The target is the ATP synthase epsilon chain from an Oscillospiraceae bacterium.

Target sequence: MSEFLFEIITPSKQFFKGQAEQVICQTTDGEMGILKGHGTMVATLTIGEIRIKTGGEWKNAYISGGFMEVRNDEVLVFSNCCEWPEEIDEAKAEESRRKAAELMLHEQNVREHRHNEITLARAMARLKVKKEYRNVR

Starting minibinder sequence: SSPSEEFLEKLERARVDYRDLIRAFVEHGPDDPDIAAILVNLLRVRVRRGEADAARRAIREVGSEYADELLEIVDALERE

Predicted starting complex, target first:
């Protein structure tokens, strides 16, 4: 198998480190897939799902955004918050989604809108990651 | 709490375009403390490496409503 070293690091811990066959992530330029031999680049990751093919199997996780550096068959992601599906509190994420959606009905300015939009995006991403984990084939 | 030494070391070695990071901060970071914290830590390690002027140039080139705040952050980090 064609593999590269993949690592996700947060300020508090190393979230993942291992050999990967493919990584799929959400960037400011859209969804991006990384394979061994991908050219040198840096990308800004958006709030969403990250998917890692390792050991012939796909894993998914929530990522709060961050930066990805690709070079020399190594890929390093810096993020402030990452969660495996097992770590996601679905009830709390659903409550956050509902509260953010309600606040967006009554917001008064652009700053409130941006704050609520980010909160909603984080909740939706967590819920998506959790739903996909339950539906794993 | 403080970022781990491993996180800061890897962040210091990262090759990143300041303009892309500043655009991400402008778009998401002021209202998202997670993105803001990553940017501030990257600026910190890069200013210690002598790249404060490069950071200032990138901030001015992006030219957002947050430019003055970002320049103040760089100035504060340089005084550390």
């Amino acid at each position: 198998m064609s593999e590269f070293l993949f690592e996700i690091i947060t300020p508090s811990k190393q979230f993942f480190k291992g050999q990967a066959e493919q990584v799929i992530c959400q960037t400011t330029d859209g969804e991006m897939g990384i394979l061994k031999g991908h050219g040198t680049m840096v990308a800004t990751l958006t709030i969403g799902e990250i998917r890692i093919k390792t050991g012939g199997e796909w894993k998914n996780a929530y990522i709060s955004g961050g930066f990805m550096e690709v070079r020399n068959d190594e890929v390093l992601v810096f993020s402030n918050c990452c969660e495996w599906p097992e770590e996601i509190d679905e009830a709390k994420a659903e409550e956050s989604r509902r509260k953010a959606a309600e606040l967006m009905l009554h917001e008064q300015n652009v700053r409130e809108h941006r704050h609520n939009e980010i909160t909603l995006a984080r909740a939706m991403a967590r819920l998506k990651v959790k739903k996909e984990y339950r539906n794993v084939r | 709490s403080s970022p781990s030494e491993e996180f800061l070391e890897k962040l210091e070695r990262a090759r990143v375009d300041y303009r892309d990071l500043i655009r991400a901060f402008v778009e998401h970071g002021p209202d998202d403390p997670d993105i803001a914290a990553i940017l501030v830590n990257l600026l910190r390690v890069r200013v210690r490496r002598g790249e404060a002027d490069a950071a200032r140039r990138a901030i001015r080139e992006v030219g957002s409503e947050y430019a003055d705040e970002l320049l103040e952050i760089v100035d504060a980090l340089e005084r550390e």

All structures here are computed models, and every effect on binding is a prediction drawn from them, not a measurement.

Round 1 applied F7→L + I38→Y to the binder, and predicted affinity was far lower. F7, in the first helix, had rested against target I9, T10, P11 and F78, while I38, in the third helix, met target F67, S79 and N80. The variant could not be placed reliably on the target. Leucine may have covered too little surface, or tyrosine may have needed too much room. The starting design remained the parent sequence.

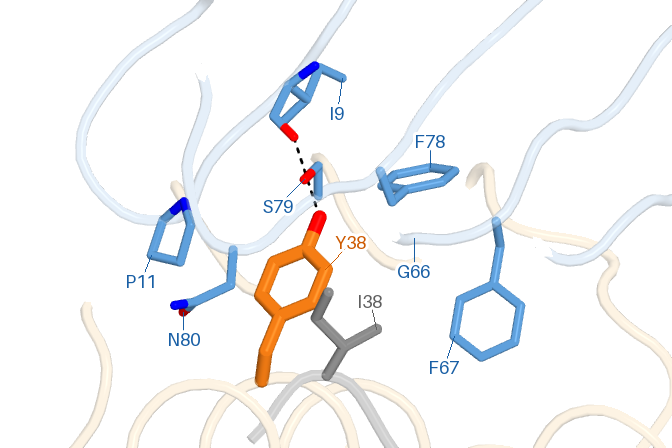
I38→Y near target F67, S79 and N80, with the old side chain in gray, the new one in orange and target residues in blue. These views use one predicted model apiece and draw its polar contacts as dashes; the discussion ignores those that don't recur across predictions.

In round 2, S4→Q + I38→L was predicted to bind better. Binder position 4 kept its backbone hydrogen bond to target P11, and neighboring P3 gained contact with target S12. L38 lay against target G66 and S79. Glycine has no side chain, so leucine, which branches farther from the backbone than isoleucine, may have fitted well over it. The benefit could not be assigned to either edit alone, and both entered the parent sequence.

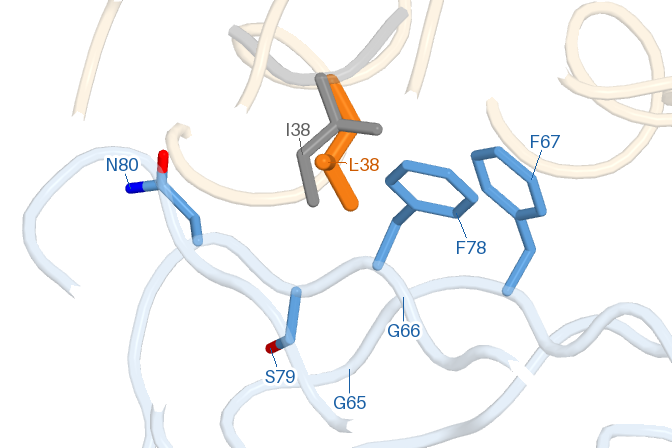
I38→L beside target G66, F67, S79 and N80.

Round 3 combined Q4→A + V16→P + L38→A and ranked far lower, with no dependable model of the complex. Binder V16, in the loop after the first helix, had touched target V42 and F67. Proline could have distorted that loop, and alanine at 38 would have left much of target G66 and S79 uncovered. Alanine at 4 could in principle still make the backbone bond. The edits were discarded.

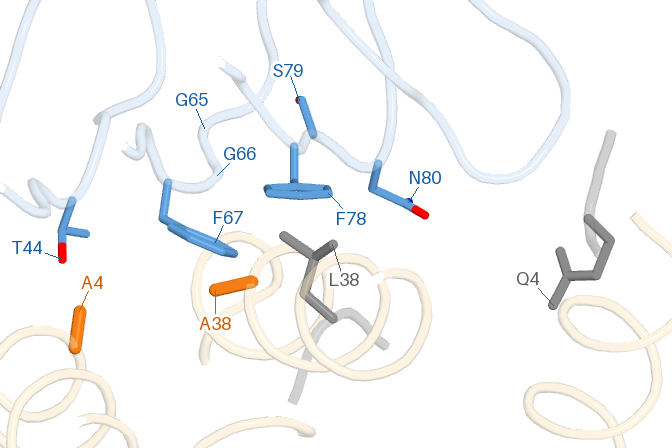
L38→A and Q4→A, shown with target residues including G66, F67, F78 and S79.

A14→F + D31→F + A37→D came out behind in the prediction for round 4. Binder A14 had touched only target F78, whereas F14 also reached V42, F67 and E69. Binder F31 added contact with target R114 and a backbone hydrogen bond to H115, and position 37 still only grazed target N80. However, binder R15 lost its backbone hydrogen bond to target E69, and L11 and V16 both lost target F67. The bulky ring at 14 may have gained its contacts by displacing its neighbors. None of the edits was kept.

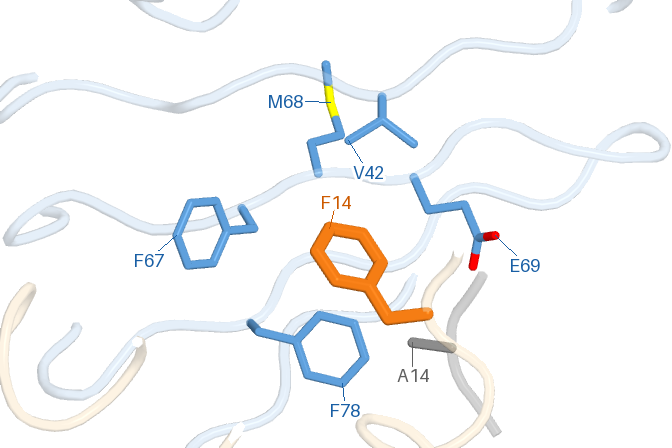
A14→F among target V42, F67, E69 and F78.

Round 5 tested V16→K + L38→M, which was predicted to destabilize the complex. Binder K16 made no lasting contact where valine had met target V42 and F67, a greasy surface with little to offer a charged group. M38 kept target G66 but traded S79 for F78, and binder K10 and D31 lost contact with target E7 and R111, respectively. Either edit could have been responsible, and both were dropped.

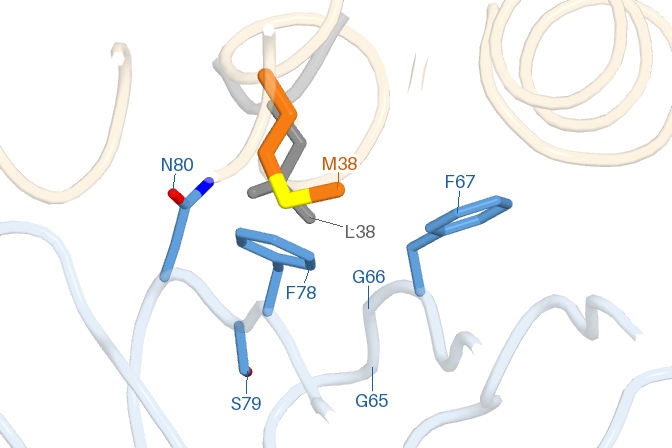
L38→M near target G66, F78 and S79.

Predicted affinity was lower in round 6, with L11→A + H28→L. In the binder's first helix, L11 had spanned target F67 and F78, but alanine reached only F78. Loop residue 28 touched target T28 as either histidine or leucine. Binder D31 also moved from target R111 to a salt bridge with R114, and D34 made less contact with target N80. Losing a hydrophobic link between two aromatic rings was a plausible, though unisolated, cause. The parent sequence stayed as it was.

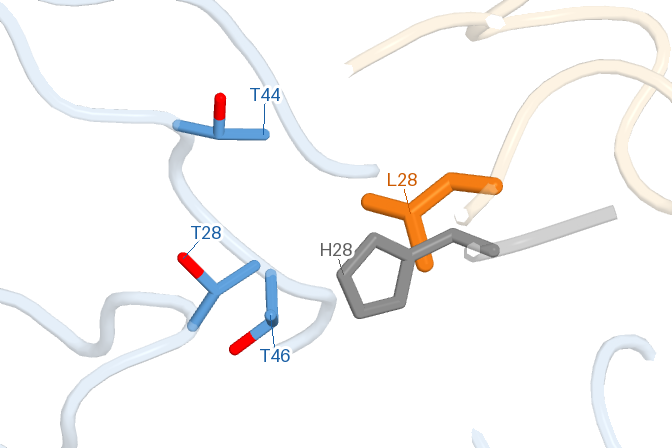
H28→L beside target T28, T44 and T46.

With P3→D + D34→N, round 7 was predicted to bind far worse, and its placement on the target was uncertain. Binder D34, in the third helix, had hydrogen-bonded to target S64 and N80 and formed a salt bridge with R122. Asparagine has a similar shape but lacks the charge for that bridge. Aspartate at 3 also replaced a rigid proline that had leaned on target S12. Neither edit was retained.

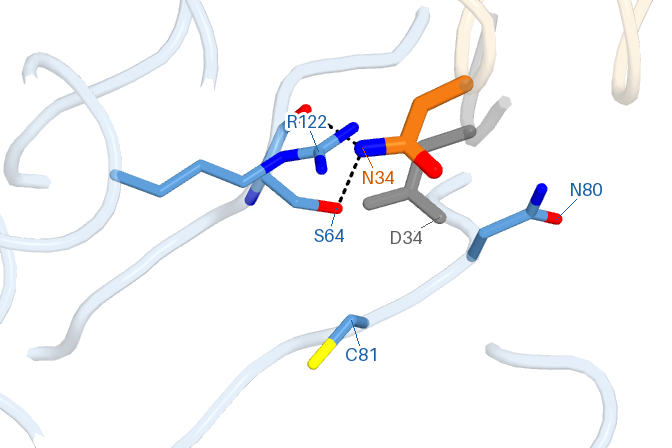
D34→N among target S64, N80, C81 and R122.

Round 8 made the single edit L38→A, and predicted affinity fell sharply. No trustworthy bound arrangement emerged once the leucine over target G66 and S79 was cut back to a methyl group. This suggested that the site needed hydrophobic bulk, and that L38→A would have been enough to account for round 3. Leucine stayed.

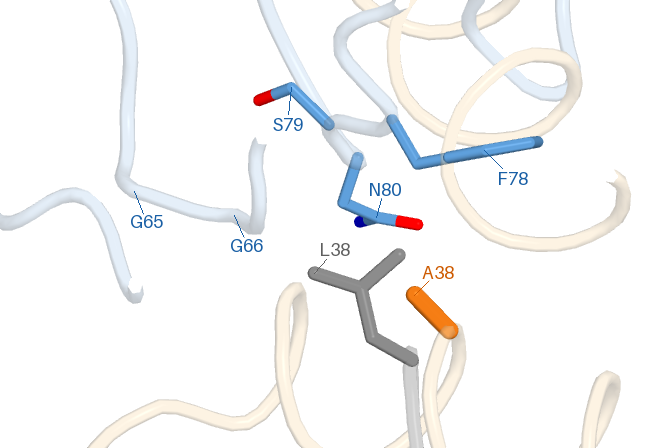
L38→A near target G66, S79 and N80, with the variant laid onto the parent sequence's pose.

V16→A, in round 9, left predicted affinity about the same. Binder A16 still touched target F67 but no longer V42, so the V42 contact appeared dispensable. The same truncation that was so costly at 38 was tolerated in this loop. With nothing gained, the parent sequence kept valine.

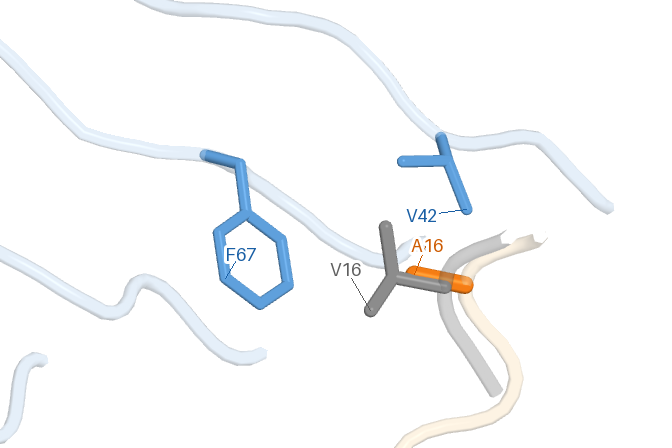
V16→A next to target V42 and F67.

Round 10 introduced P3→S + V16→I + D34→N and ranked lower. Binder S3 added a hydrogen bond to the backbone of target S12. I16 touched target V42 but not F67, which binder L11 also lost, although A24 gained it. N34 held on to target N80 while giving up S64 and the salt bridge to R122. Both variants carrying N34 had now fallen behind, consistent with a need for the negative charge, though neither isolated it. These edits were set aside.

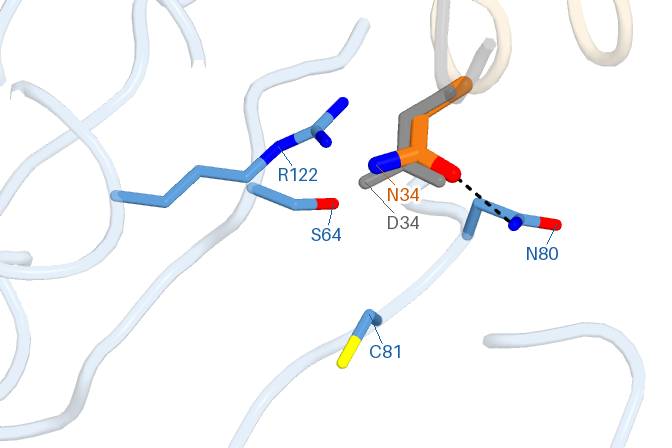
D34→N with target S64, N80 and R122 nearby.

The round 11 pair, K10→V + A14→T, was predicted to bind worse. Binder K10 had laid its long chain against target I9 and F78 and paired its charge with E7, whereas valine reached only I9. T14 still met target F78, but binder L11 and V16 lost F67. A new backbone hydrogen bond from V16 to target E69 and a salt bridge from D31 to target R114 apparently did not compensate. Lysine probably suited position 10 by supplying both reach and charge. Both edits were rejected.

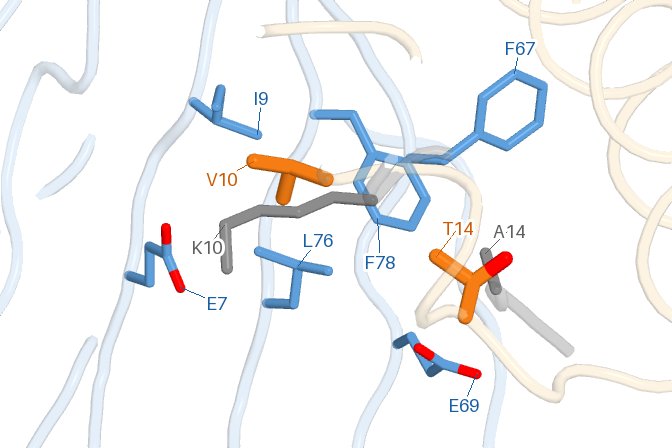
K10→V and A14→T facing target E7, I9, F67 and F78.

In round 12, L21→Q was predicted to stabilize the complex. Leucine, in the binder's second helix, had only brushed target F67. Glutamine made fuller contact with that ring and hydrogen-bonded to target T44. Its methylene groups and polar tip seemed well matched to a spot where an aromatic ring adjoins a hydroxyl. Q21 joined the parent sequence.

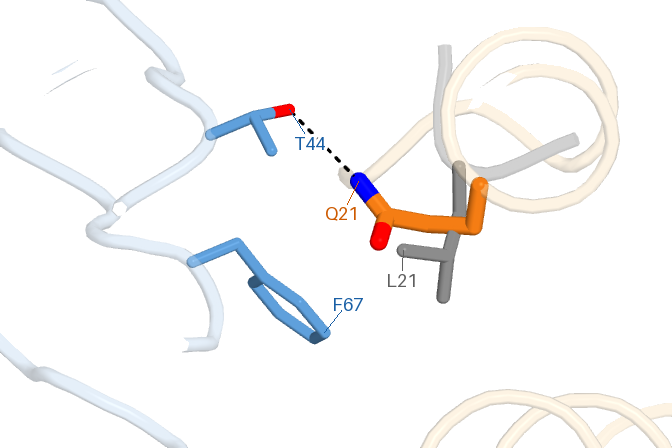
L21→Q beside target T44 and F67.

Round 13 tried F7→Q + Q21→L + Y66→V, which came out far behind in the prediction and gave no reliable binding geometry. The edits removed the binder's ring from target I9, T10, P11 and F78, took away the hydrogen bond partner of target T44, and shortened a fifth-helix residue that had lightly touched target R111. Earlier designs had been modeled in place with L21, so that reversal alone seemed an unlikely explanation. A polar residue on the largely nonpolar patch under F7 was a stronger suspect. The parent sequence was unchanged.

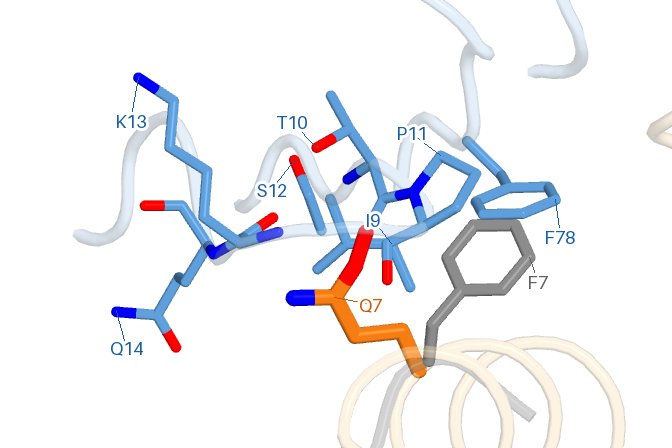
F7→Q near target I9, T10, P11 and F78.

For F7→W + K10→I in round 14, predicted affinity was much lower, and the binder's position could not be modeled with confidence. Tryptophan may have been too large for the space between target P11 and F78, and isoleucine could not replace the salt bridge from binder K10 to target E7. Smaller, polar and larger replacements for F7 had all accompanied steep declines, though always alongside other edits. F7 and K10 were retained.

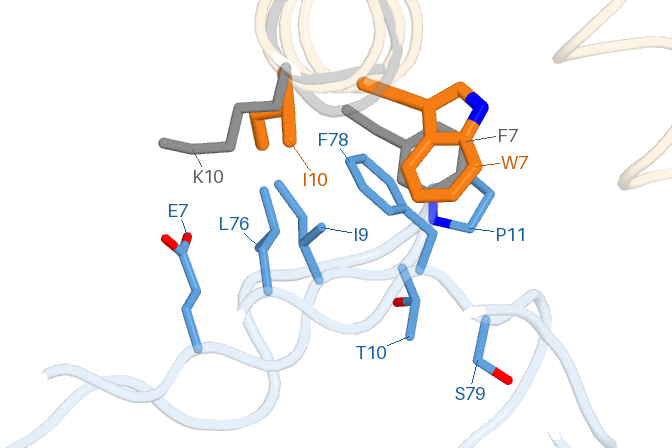
F7→W and K10→I near target E7, I9, P11 and F78, with the variant laid onto the parent sequence's pose.

Round 15 brought E6→V + A14→S + R15→D and ranked higher. Binder V6 settled against target I9, which glutamate had hardly reached, and S14 remained small and in contact with target F78. Binder R15 had sat against target R71, positive beside positive. D15 formed a salt bridge there and kept the backbone hydrogen bond to target E69, despite sharing that residue's charge. Binder L42 gained target F67, while V16 lost V42. Charge pairing and added nonpolar contact could both have helped, and all three edits passed into the parent sequence.

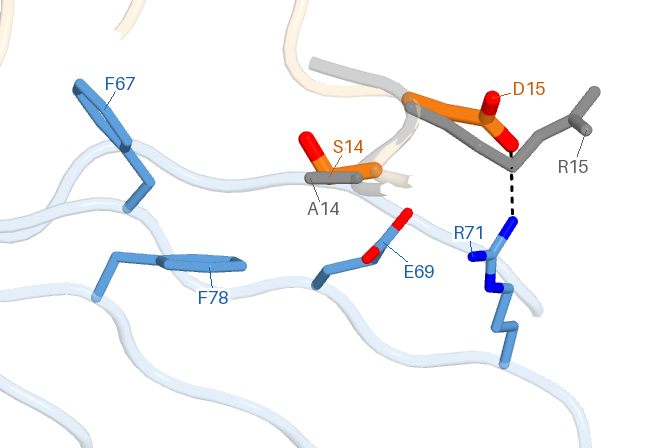
R15→D and A14→S near target F67, E69, R71 and F78.

R23→E made essentially no difference to predicted binding in round 16. Neither side chain at this position in the binder's second helix held a contact with the target, so the charge reversal probably had no partner to act on. The edit was not carried forward.

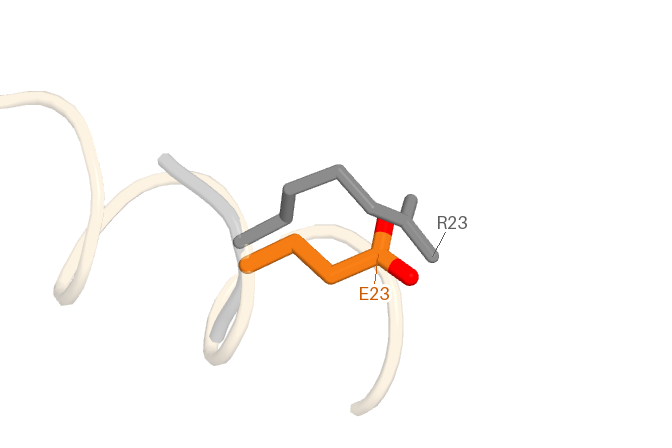
R23→E, with no target residue close enough to be drawn.

In round 17, Q21→M was predicted to destabilize the complex severely. Methionine still touched target F67 but lost the hydrogen bond to T44, and binder L11 and L42 both lost contact with F67. As with leucine, a nonpolar side chain trailed glutamine, pointing to the value of the amide. The larger penalty for methionine may have reflected the disturbed fit around F67. Glutamine was kept.

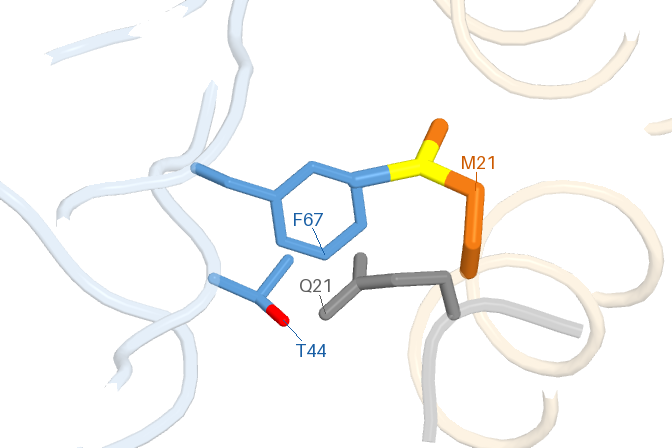
Q21→M next to target T44 and F67.

The best design was the one from round 15, carrying S4→Q + E6→V + A14→S + R15→D + L21→Q + I38→L. It was predicted to bind far better than the starting design, with a confidently modeled interface.

Final sequence: SSPQEVFLEKLERSDVDYRDQIRAFVEHGPDDPDIAALLVNLLRVRVRRGEADAARRAIREVGSEYADELLEIVDALERE

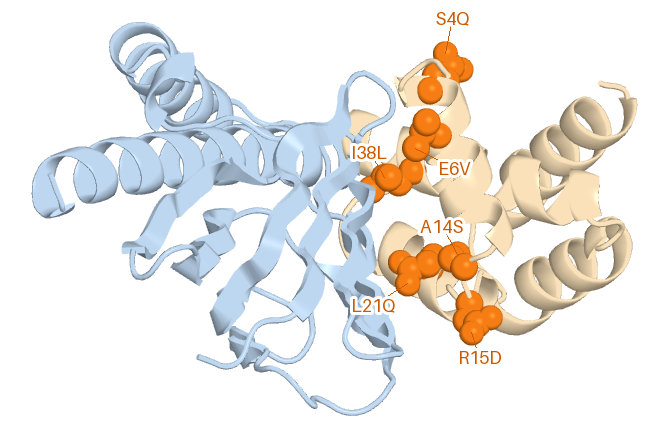
The whole final complex, with the target in pale blue, the binder in pale orange and side chains that differ from the start as orange spheres.

For this target, the predictions favored close nonpolar coverage of I9, P11, F67 and F78, supplied by binder V6, F7, L11 and L42, with L38 lying over target G66 and S79. Around that patch, they favored matched polar partners on the binder: K10 for target E7, D15 for R71, Q21 for T44, and D34 for S64, N80 and R122. Backbone hydrogen bonds from binder positions 4 and 15 to target P11 and E69 completed the fit, and a small residue appeared to suit position 14.

The clearest things to avoid, each tested alone, were alanine at binder position 38 and a nonpolar replacement for Q21. Combined edits also argued against replacing F7, shortening K10 or L11, putting a large ring at 14, or neutralizing D34. Alanine at 16 and a charge reversal at 23 were tolerated in the predictions but offered no advantage.